Q: The target is a DAPG hydrolase PhiG domain-containing protein from Eubacteriales, possibly just one domain of it: MIFNAGQRKTYKEGEKRIYFEKVPYTEVERVPVPALEIHEKFKDKNYIVTSDVNEYIPGVTAEMVDWWWANMEKGYHLWAPGEHYGFDWIVPPCEVGYEGSVEASYEFDPCNPIPITRLNMSAYPFTDCYEHCWLSTFELEDGDMILVHMYQDEKDGIFWRSVVFLEKEVYEKNGTPFENIPEFPDHMKYESGRLNAFLPQLYELWKGHPDPWENVQYDLTTEQNPDGTWKHIYPNLAPTL

The starting design is a 76-residue minibinder: MLSEEEREELIIKLLEKHIDDIESLDDAFEYLKKNVGDPKEIREVIKKFLKEKGYPEQFKRRIAMKFFFFFMFRRR

A model of the two together, with the target as the first chain:
Amino acid sequence: MIFNAGQRKTYKEGEKRIYFEKVPYTEVERVPVPALEIHEKFKDKNYIVTSDVNEYIPGVTAEMVDWWWANMEKGYHLWAPGEHYGFDWIVPPCEVGYEGSVEASYEFDPCNPIPITRLNMSAYPFTDCYEHCWLSTFELEDGDMILVHMYQDEKDGIFWRSVVFLEKEVYEKNGTPFENIPEFPDHMKYESGRLNAFLPQLYELWKGHPDPWENVQYDLTTEQNPDGTWKHIYPNLAPTL
Amino acid sequence: MLSEEEREELIIKLLEKHIDDIESLDDAFEYLKKNVGDPKEIREVIKKFLKEKGYPEQFKRRIAMKFFFFFMFRRR
């Protein structure tokens, strides 16, 4: 069969291309990291830990990952081909900085984005964290889903941990308390295993490039409060504010 | 009132027609939400359908997650 490259769908303004890329899952070396007892901190609240993915990712630095959260429009589809299709900013970081920025992630659905709001750690205090943390919430019809990515430099890569907290009532309504949703941690393993395949090159390409969005350089490092909880330390540099 | 057997047949029929068309799959999910109702029941039939048809693991994950977010992010 000869591929006919001359036949292209014409896309209307704002219409996303639909492409389904069957890129092989790129396995990175995975080592156990100590499981943080994050579910113990939330078990007396209305949350259930539904995913807890721990990775060591060679060839990526925490600085690159901090940069990534402000620059996802530059290559979101490279992160998890076949599951990430596109990306828009609903509330861009150049307007508000890290906290309160809202991404529209075309994830699992090339036509309907998932809005994801970035949060300061003070909204959901954790007692265990890596040196860097990205915290977000998904606005669900019946409550919250919270996604945490925490990471820190380690030798020639990073330790990486992703945790999903789902409100117990939401979990019980849409699944049973006895059922797992293995597709979510499987997706997170796939995307984390892809970080070293694209992010170092993309970071180096763009770091010296004038950015028309004037994206904020995040410093999503964490600092522990006297009471043992954690907070972000970051410059919130909205260019027009 | 559809029996359990009739609900399963409806779900399978809509999946056979729409599973490969992402835009019309949303309409199928909306119809199933209104006419079957229980997301757990619908999800179990979807999982069985995908397994029996032998879809690749990445495709099955995509559909399962799309269904999950459809029922959780439903704003309209």

How does it sit?

A: Every structure and binding outcome here comes from prediction, not measurement. The binder's fourth helix lays Met65, Phe68, Phe69 and Met72 across a hydrophobic target patch that includes Phe108, Ile114, Leu140, Met145, Ile181 and Phe184. Earlier in that helix, Gln58, Arg61 and Arg62 make polar contacts around target Glu83 and Tyr85. Helices 2 and 3 add outlying contacts. This design is our first reference, meaning the best so far.

Q: True or false: Arg61→Lys + Phe69→Tyr in the binder would favor binding.

A: False; it is predicted to disfavor binding. Binder Arg61 normally forms a salt bridge with target Glu83, while Phe69 lies in the hydrophobic patch. Lysine's shorter reach or tyrosine's hydroxyl could be responsible, but the variant cannot be placed reliably.

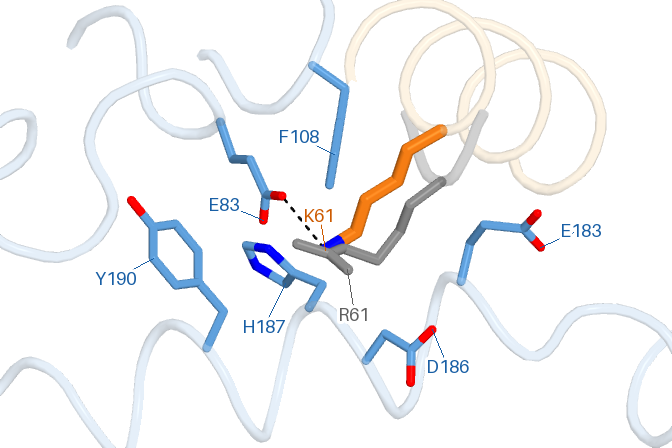
Arg61→Lys near target Glu83 and Asp186, with the old side chain gray, the new orange and target residues blue. Here and below, any dashes link polar atoms that lie close in one sampled model; the discussion ignores those that don't recur across predictions.

Q: Is Met65→Leu + Met72→Ile an upgrade or a downgrade?

A: A large predicted downgrade. Binder Met65 rests against target Phe108 and Phe184, and binder Met72 against target Leu140 and Asn174. The new pose is uncertain, but branched side chains may fit less easily than flexible methionine.

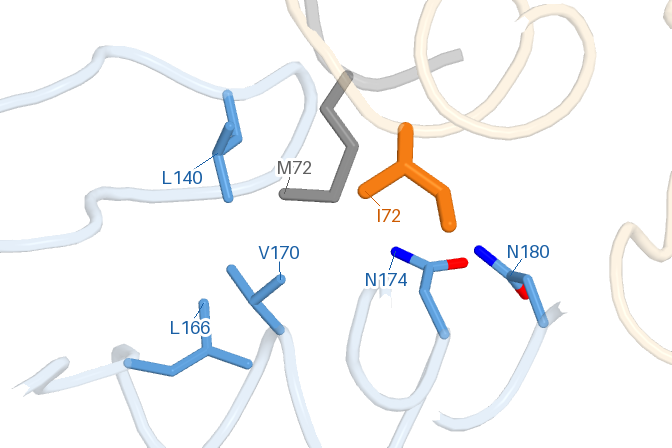
Met72→Ile near target Leu140 and Asn174.

Q: Does Pro39→Met + Ala64→Val + Phe73→Met make the association less stable?

A: No, it is predicted to become far more stable, and this is the new reference. Met39 gives helix 3 a contact with target Pro177, and Val64 in helix 4 adds target Ile181. Binder Lys40 gains a salt bridge to target Glu179, and binder Arg43 hydrogen-bonds to the nearby target backbone. In the binder's tail, Met73 only grazes the surface Phe73 covered. The gains plausibly outweigh that loss, though no mutation can be credited alone.

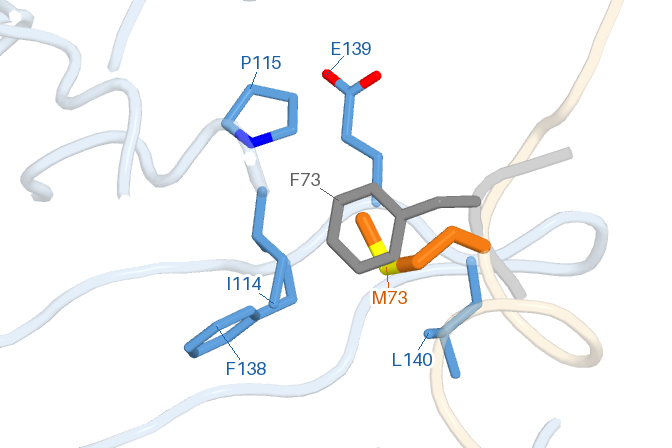
Phe73→Met near target Ile114, Phe138, Glu139 and Leu140.

Q: Is Lys47→Arg + Val64→Ala + Met72→Leu likely to make the binder stickier?

A: No, it is expected to be less sticky. Arg47 in helix 3 keeps lysine's contacts, but Ala64 loses target Ile181. Leu72 retains a backbone hydrogen bond while giving up target Leu140, Asn174, Pro177 and Phe178. Lost packing is the likely cost.

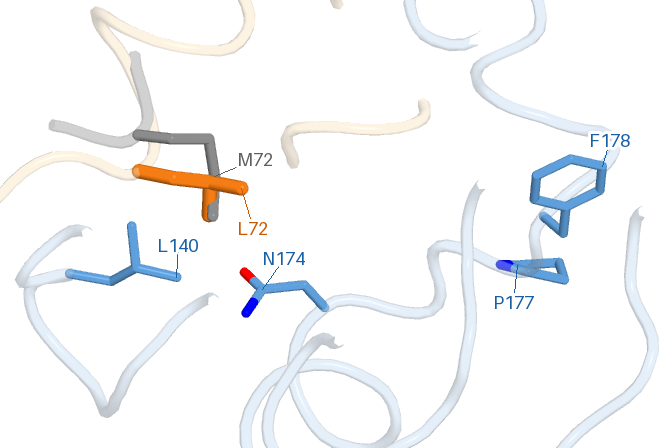
Met72→Leu near target Leu140, Asn174, Pro177 and Phe178.

Q: True or false: Gln58→His + Phe69→Met + Arg74→Trp would improve binding.

A: False; predicted binding is far worse, and the pose shifts. His58 loses glutamine's hydrogen bonds to target Pro81, Glu83 and Tyr190. Met69 hardly reaches the hydrophobic patch, and Trp74 in the tail loses the salt bridge and backbone hydrogen bond to target Glu139. Any of these could contribute.

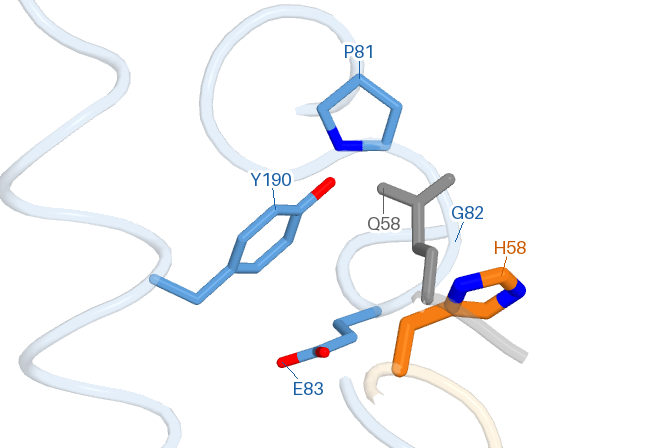
Gln58→His near target Pro81, Glu83 and Tyr190.

Q: Upgrade or downgrade: Asp26→Glu + Phe68→Thr?

A: A steep downgrade, as modelled. Glu26 in helix 2 keeps the hydrogen bond to target Asn112. Thr68 retains target Phe178 and Ile181 but loses Met145, Pro177 and Phe184, suggesting that it is too small to replace the ring. Binder Lys47 also loses its salt bridge to target Glu183.

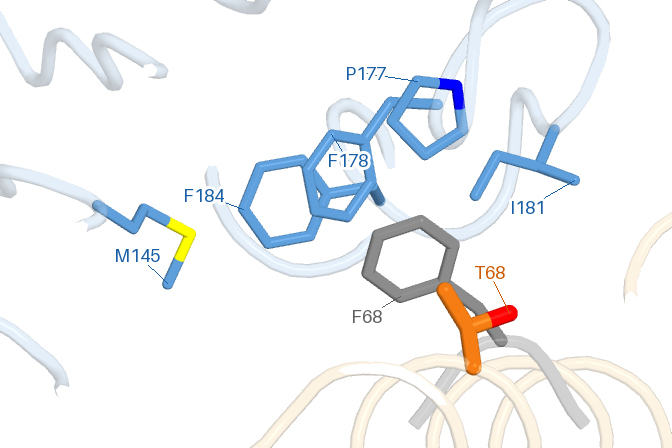
Phe68→Thr near target Met145, Pro177, Phe178, Ile181 and Phe184.

Q: Does Val64→Arg + Met65→Tyr destabilize the association?

A: Yes, greatly, according to the prediction. Both original residues lie against target Ile181 and Glu183. Larger, more polar replacements may crowd that spot, though there is no dependable pose to confirm it.

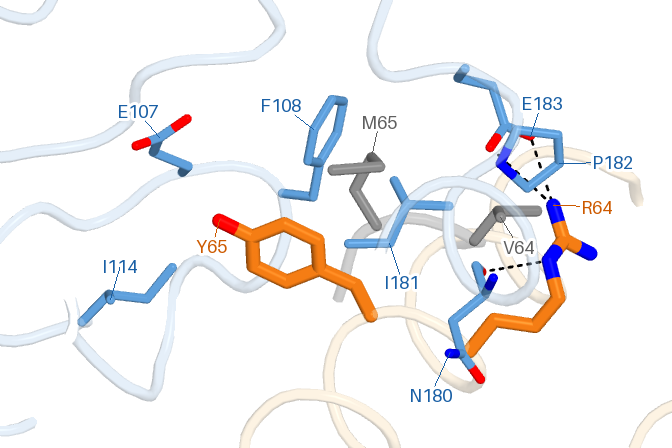
Val64→Arg + Met65→Tyr near target Phe108, Ile181 and Glu183.

Q: Would Glu44→Asn + Lys66→Leu make the binder stickier?

A: No, it is predicted to be much less sticky. Glu44 in helix 3 only brushes target Asn180, and Asn44 has no lasting contact. Leu66 in helix 4 meets target Phe108 and Asp109 but cannot keep lysine's salt bridge to the latter. The pose shifts, perhaps because that charge pair helps position the helix.

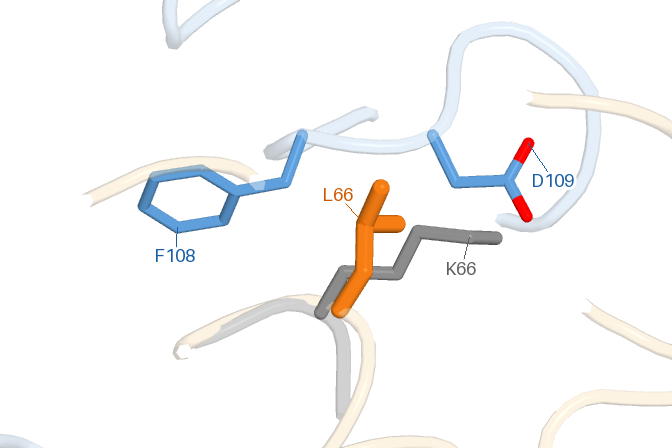
Lys66→Leu near target Phe108 and Asp109, with the designs overlaid.

Q: True or false: Asp26→Gln + Arg61→Tyr + Met65→Val would favor binding.

A: False; predicted binding falls sharply, and the placement is uncertain. Tyr61 cannot form the salt bridge with target Glu83, and Val65 may be too short for the patch. Whether Gln26 still bonds to target Asn112 is unknown.

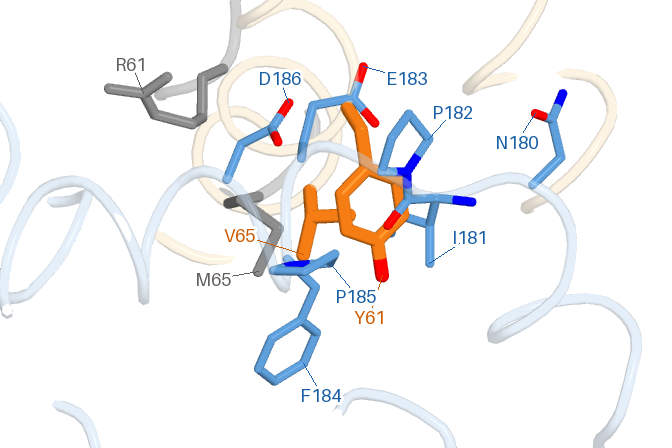
Arg61→Tyr + Met65→Val overlaid on the reference pose, near target Glu183, Phe184 and Asp186.

Q: Is Arg62→Leu + Phe68→Tyr + Phe69→Thr a step up or down?

A: A long step down in predicted binding, with a shifted pose. Leu62 loses the hydrogen bond to target Tyr85, Tyr68 leaves target Met145, Phe178 and Phe184, and Thr69 merely skims target Phe108. Poorer coverage of the hydrophobic patch probably matters.

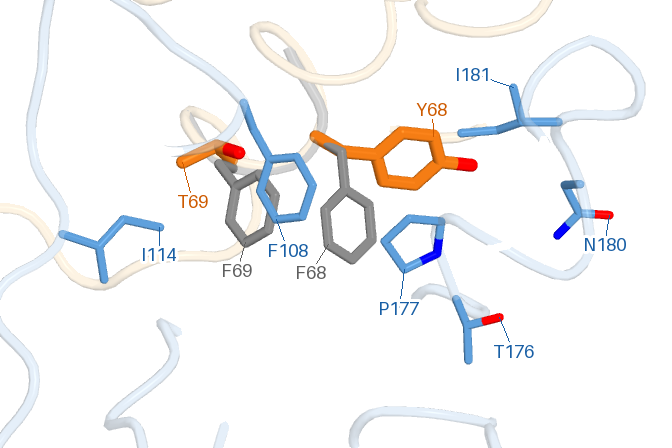
Phe68→Tyr + Phe69→Thr near target Phe108, Pro177 and Ile181, with the designs overlaid.

Q: Does Met39→Phe + Met65→Gly make the complex less stable?

A: Yes, its computed stability is far lower. Phe39 loses target Pro177, and Gly65, having no side chain, keeps only a faint contact with target Phe108. The binder shifts and loses its salt bridge to target Glu179, plausibly because the supporting packing is gone.

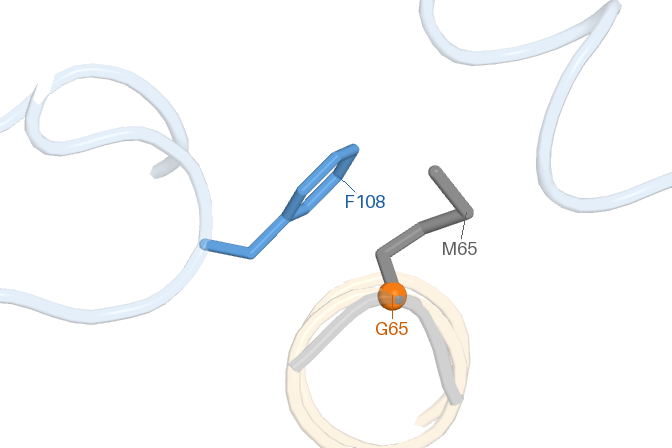
Met65→Gly near target Phe108, with the designs overlaid.

Q: Is Met39→Ile + Arg62→Leu + Phe68→Gln likely to be stickier?

A: No, it is expected to be far less sticky. The pose moves, Ile39 trades target Pro177 for Asn174, and Leu62 again cannot hydrogen-bond to target Tyr85. Gln68 bonds to the backbone of target Pro177, apparently a poor exchange for broad aromatic packing.

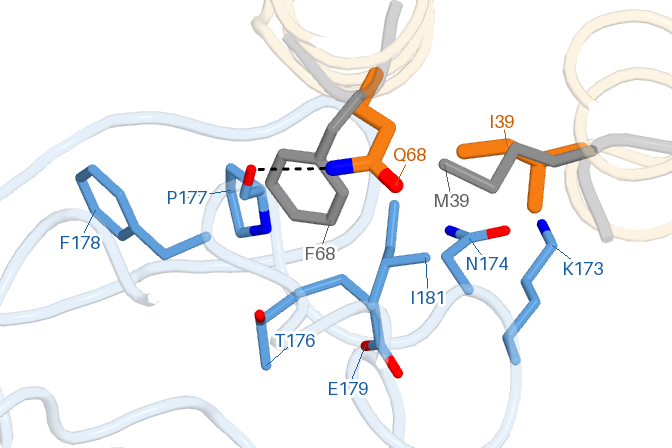
Met39→Ile + Phe68→Gln near target Asn174, Pro177 and Phe178.

Q: True or false: Arg62→Trp + Met65→Tyr would help binding.

A: False; it is predicted to hurt badly. Both original residues contact target Phe108, where two bulky rings might compete for room. Without a trustworthy pose, that remains conjecture.

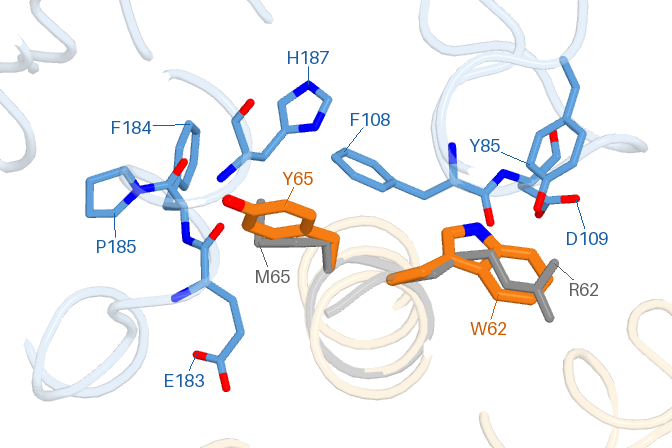
Arg62→Trp + Met65→Tyr overlaid on the reference pose, near target Tyr85, Phe108 and Phe184.

Q: Is Lys47→Arg + Arg74→Lys an upgrade or a downgrade?

A: A predicted upgrade, and both mutations enter the reference. Arg47 keeps the hydrogen bond to target Asn180's backbone and the salt bridge to target Glu183. Lys74 keeps the backbone bond to target Glu139 and touches Glu141, but lacks arginine's salt bridge in this model. These contacts do not explain the gain.

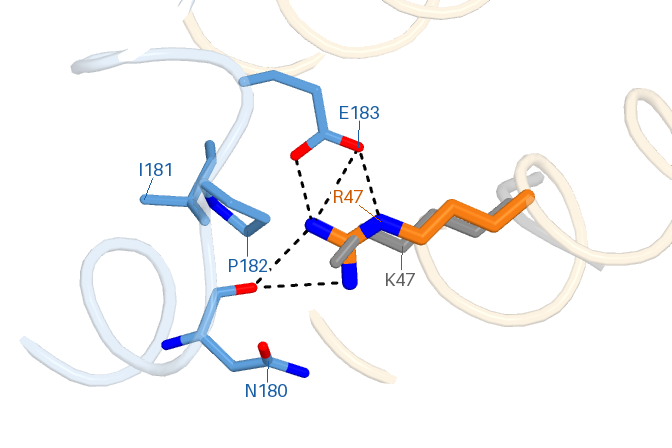
Lys47→Arg near target Asn180 and Glu183.

Q: Does Gln58→Leu + Arg75→Ala weaken the association?

A: Yes, it is predicted to be much weaker, with no reliable placement. Arg75 in the binder's tail scarcely meets target Glu141, so suspicion falls on Leu58, whose side chain cannot reproduce glutamine's hydrogen bonds. The trial does not separate the two.

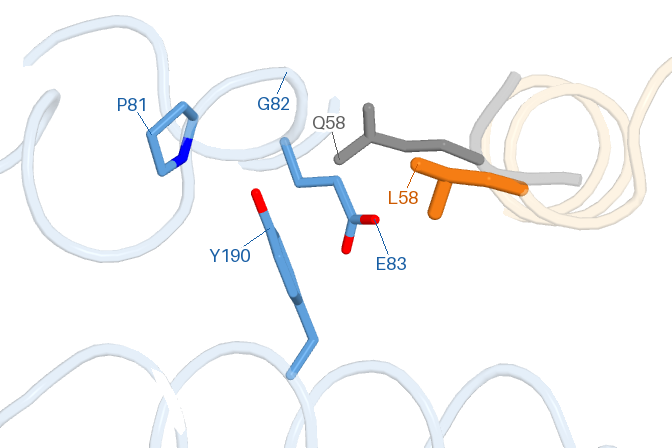
Gln58→Leu overlaid on the reference pose, near target Pro81, Glu83 and Tyr190.

Q: Would Arg62→Asn + Met73→Leu make it stickier?

A: No, predicted binding is about the same, so the reference stays. Asn62 preserves the hydrogen bond to target Tyr85 and adds one to target Gly82's backbone, which may explain why it is tolerated. Leu73 exchanges target Glu139 for Ile114.

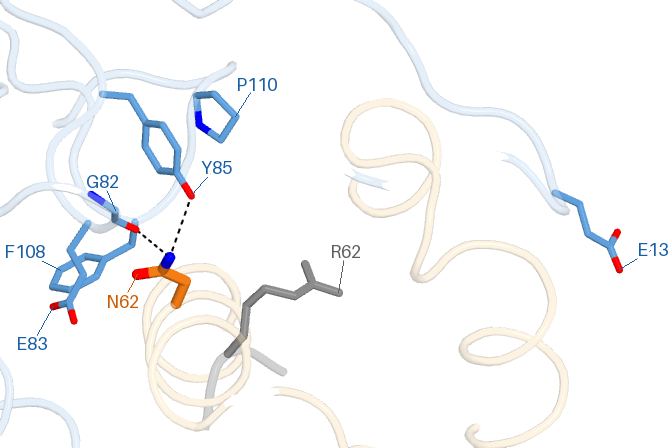
Arg62→Asn near target Gly82, Tyr85 and Phe108.

Q: True or false: Ile22→Asp + Lys60→Gln would favor binding.

A: True, by prediction, and this becomes the reference. Asp22 in helix 2 still leans on target Pro110, despite bringing a like charge near target Asp109. Position 60 in helix 4 has no consistent target contact before or after. The contacts leave this improvement unexplained.

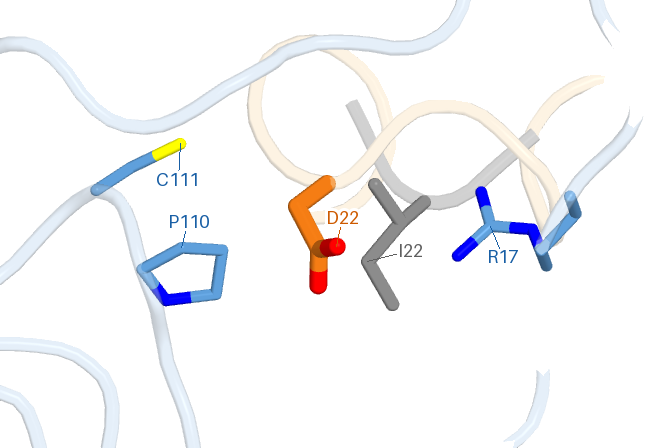
Ile22→Asp near target Arg17, Pro110 and Cys111.

Q: Upgrade or downgrade: Met65→Phe + Phe68→Val + Arg76→Leu?

A: A large predicted downgrade, with an unresolved pose. Binder Met65 and Phe68 share target Ile181 and Phe184, where a rigid ring at 65 and a small residue at 68 may fit poorly. Arg76 in the tail has no steady contact to lose.

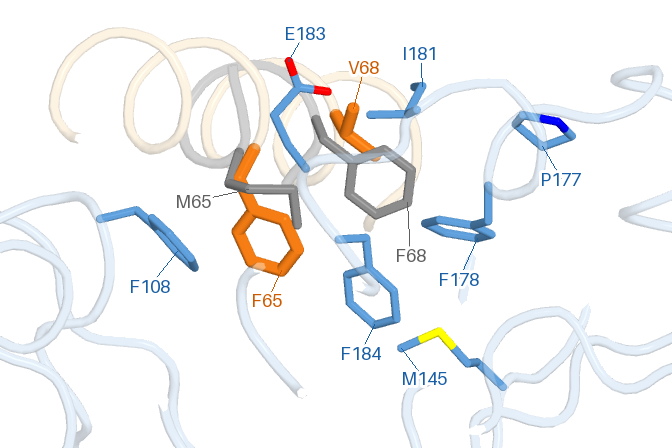
Met65→Phe + Phe68→Val near target Phe108, Phe178, Ile181 and Phe184.

Q: Which design is best overall?

A: The one carrying Ile22→Asp + Pro39→Met + Lys47→Arg + Lys60→Gln + Ala64→Val + Phe73→Met + Arg74→Lys. It is predicted to bind far better than the start, with a confidently modelled interface.

Its sequence is: MLSEEEREELIIKLLEKHIDDDESLDDAFEYLKKNVGDMKEIREVIRKFLKEKGYPEQFQRRIVMKFFFFFMMKRR

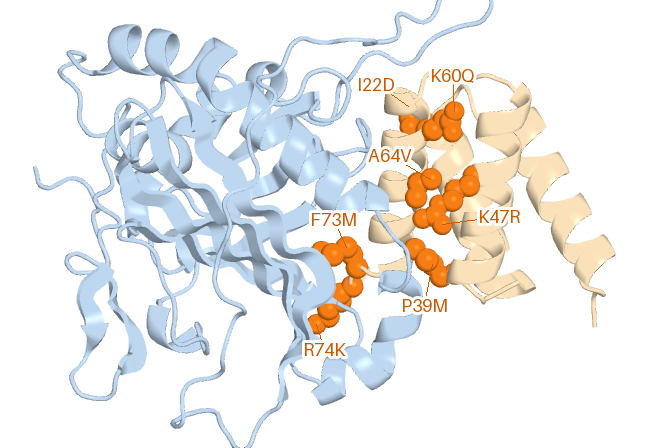
The final complex, with the target pale blue, the binder pale orange and side chains that differ from the start as orange spheres.

Q: What does this target want from a binder?

A: The predictions favor a hydrophobic face on helix 4, with flexible methionines at 65 and 72, phenylalanines at 68 and 69, and valine at 64. Around it they favor polar partners: binder Gln58 and Arg61 for target Glu83, a hydrogen-bonding arginine or asparagine at 62 for target Tyr85, and binder Lys66 for target Asp109.

On helix 3, the favored combination is Met39 against target Pro177, with positive side chains at 40, 43 and 47 along the target's Thr176 to Glu183 stretch. The tail pairs its backbone with target Glu139 and accepts methionine or leucine at 73 and either basic residue, lysine or arginine, at 74.

The predictions disfavor variants that shrink, branch or enlarge binder Met65, put smaller or more polar residues at 68 or 69, or strip the polar bonds at 58, 61, 62 or 66. Every trial combines mutations, so each single-position preference remains an inference.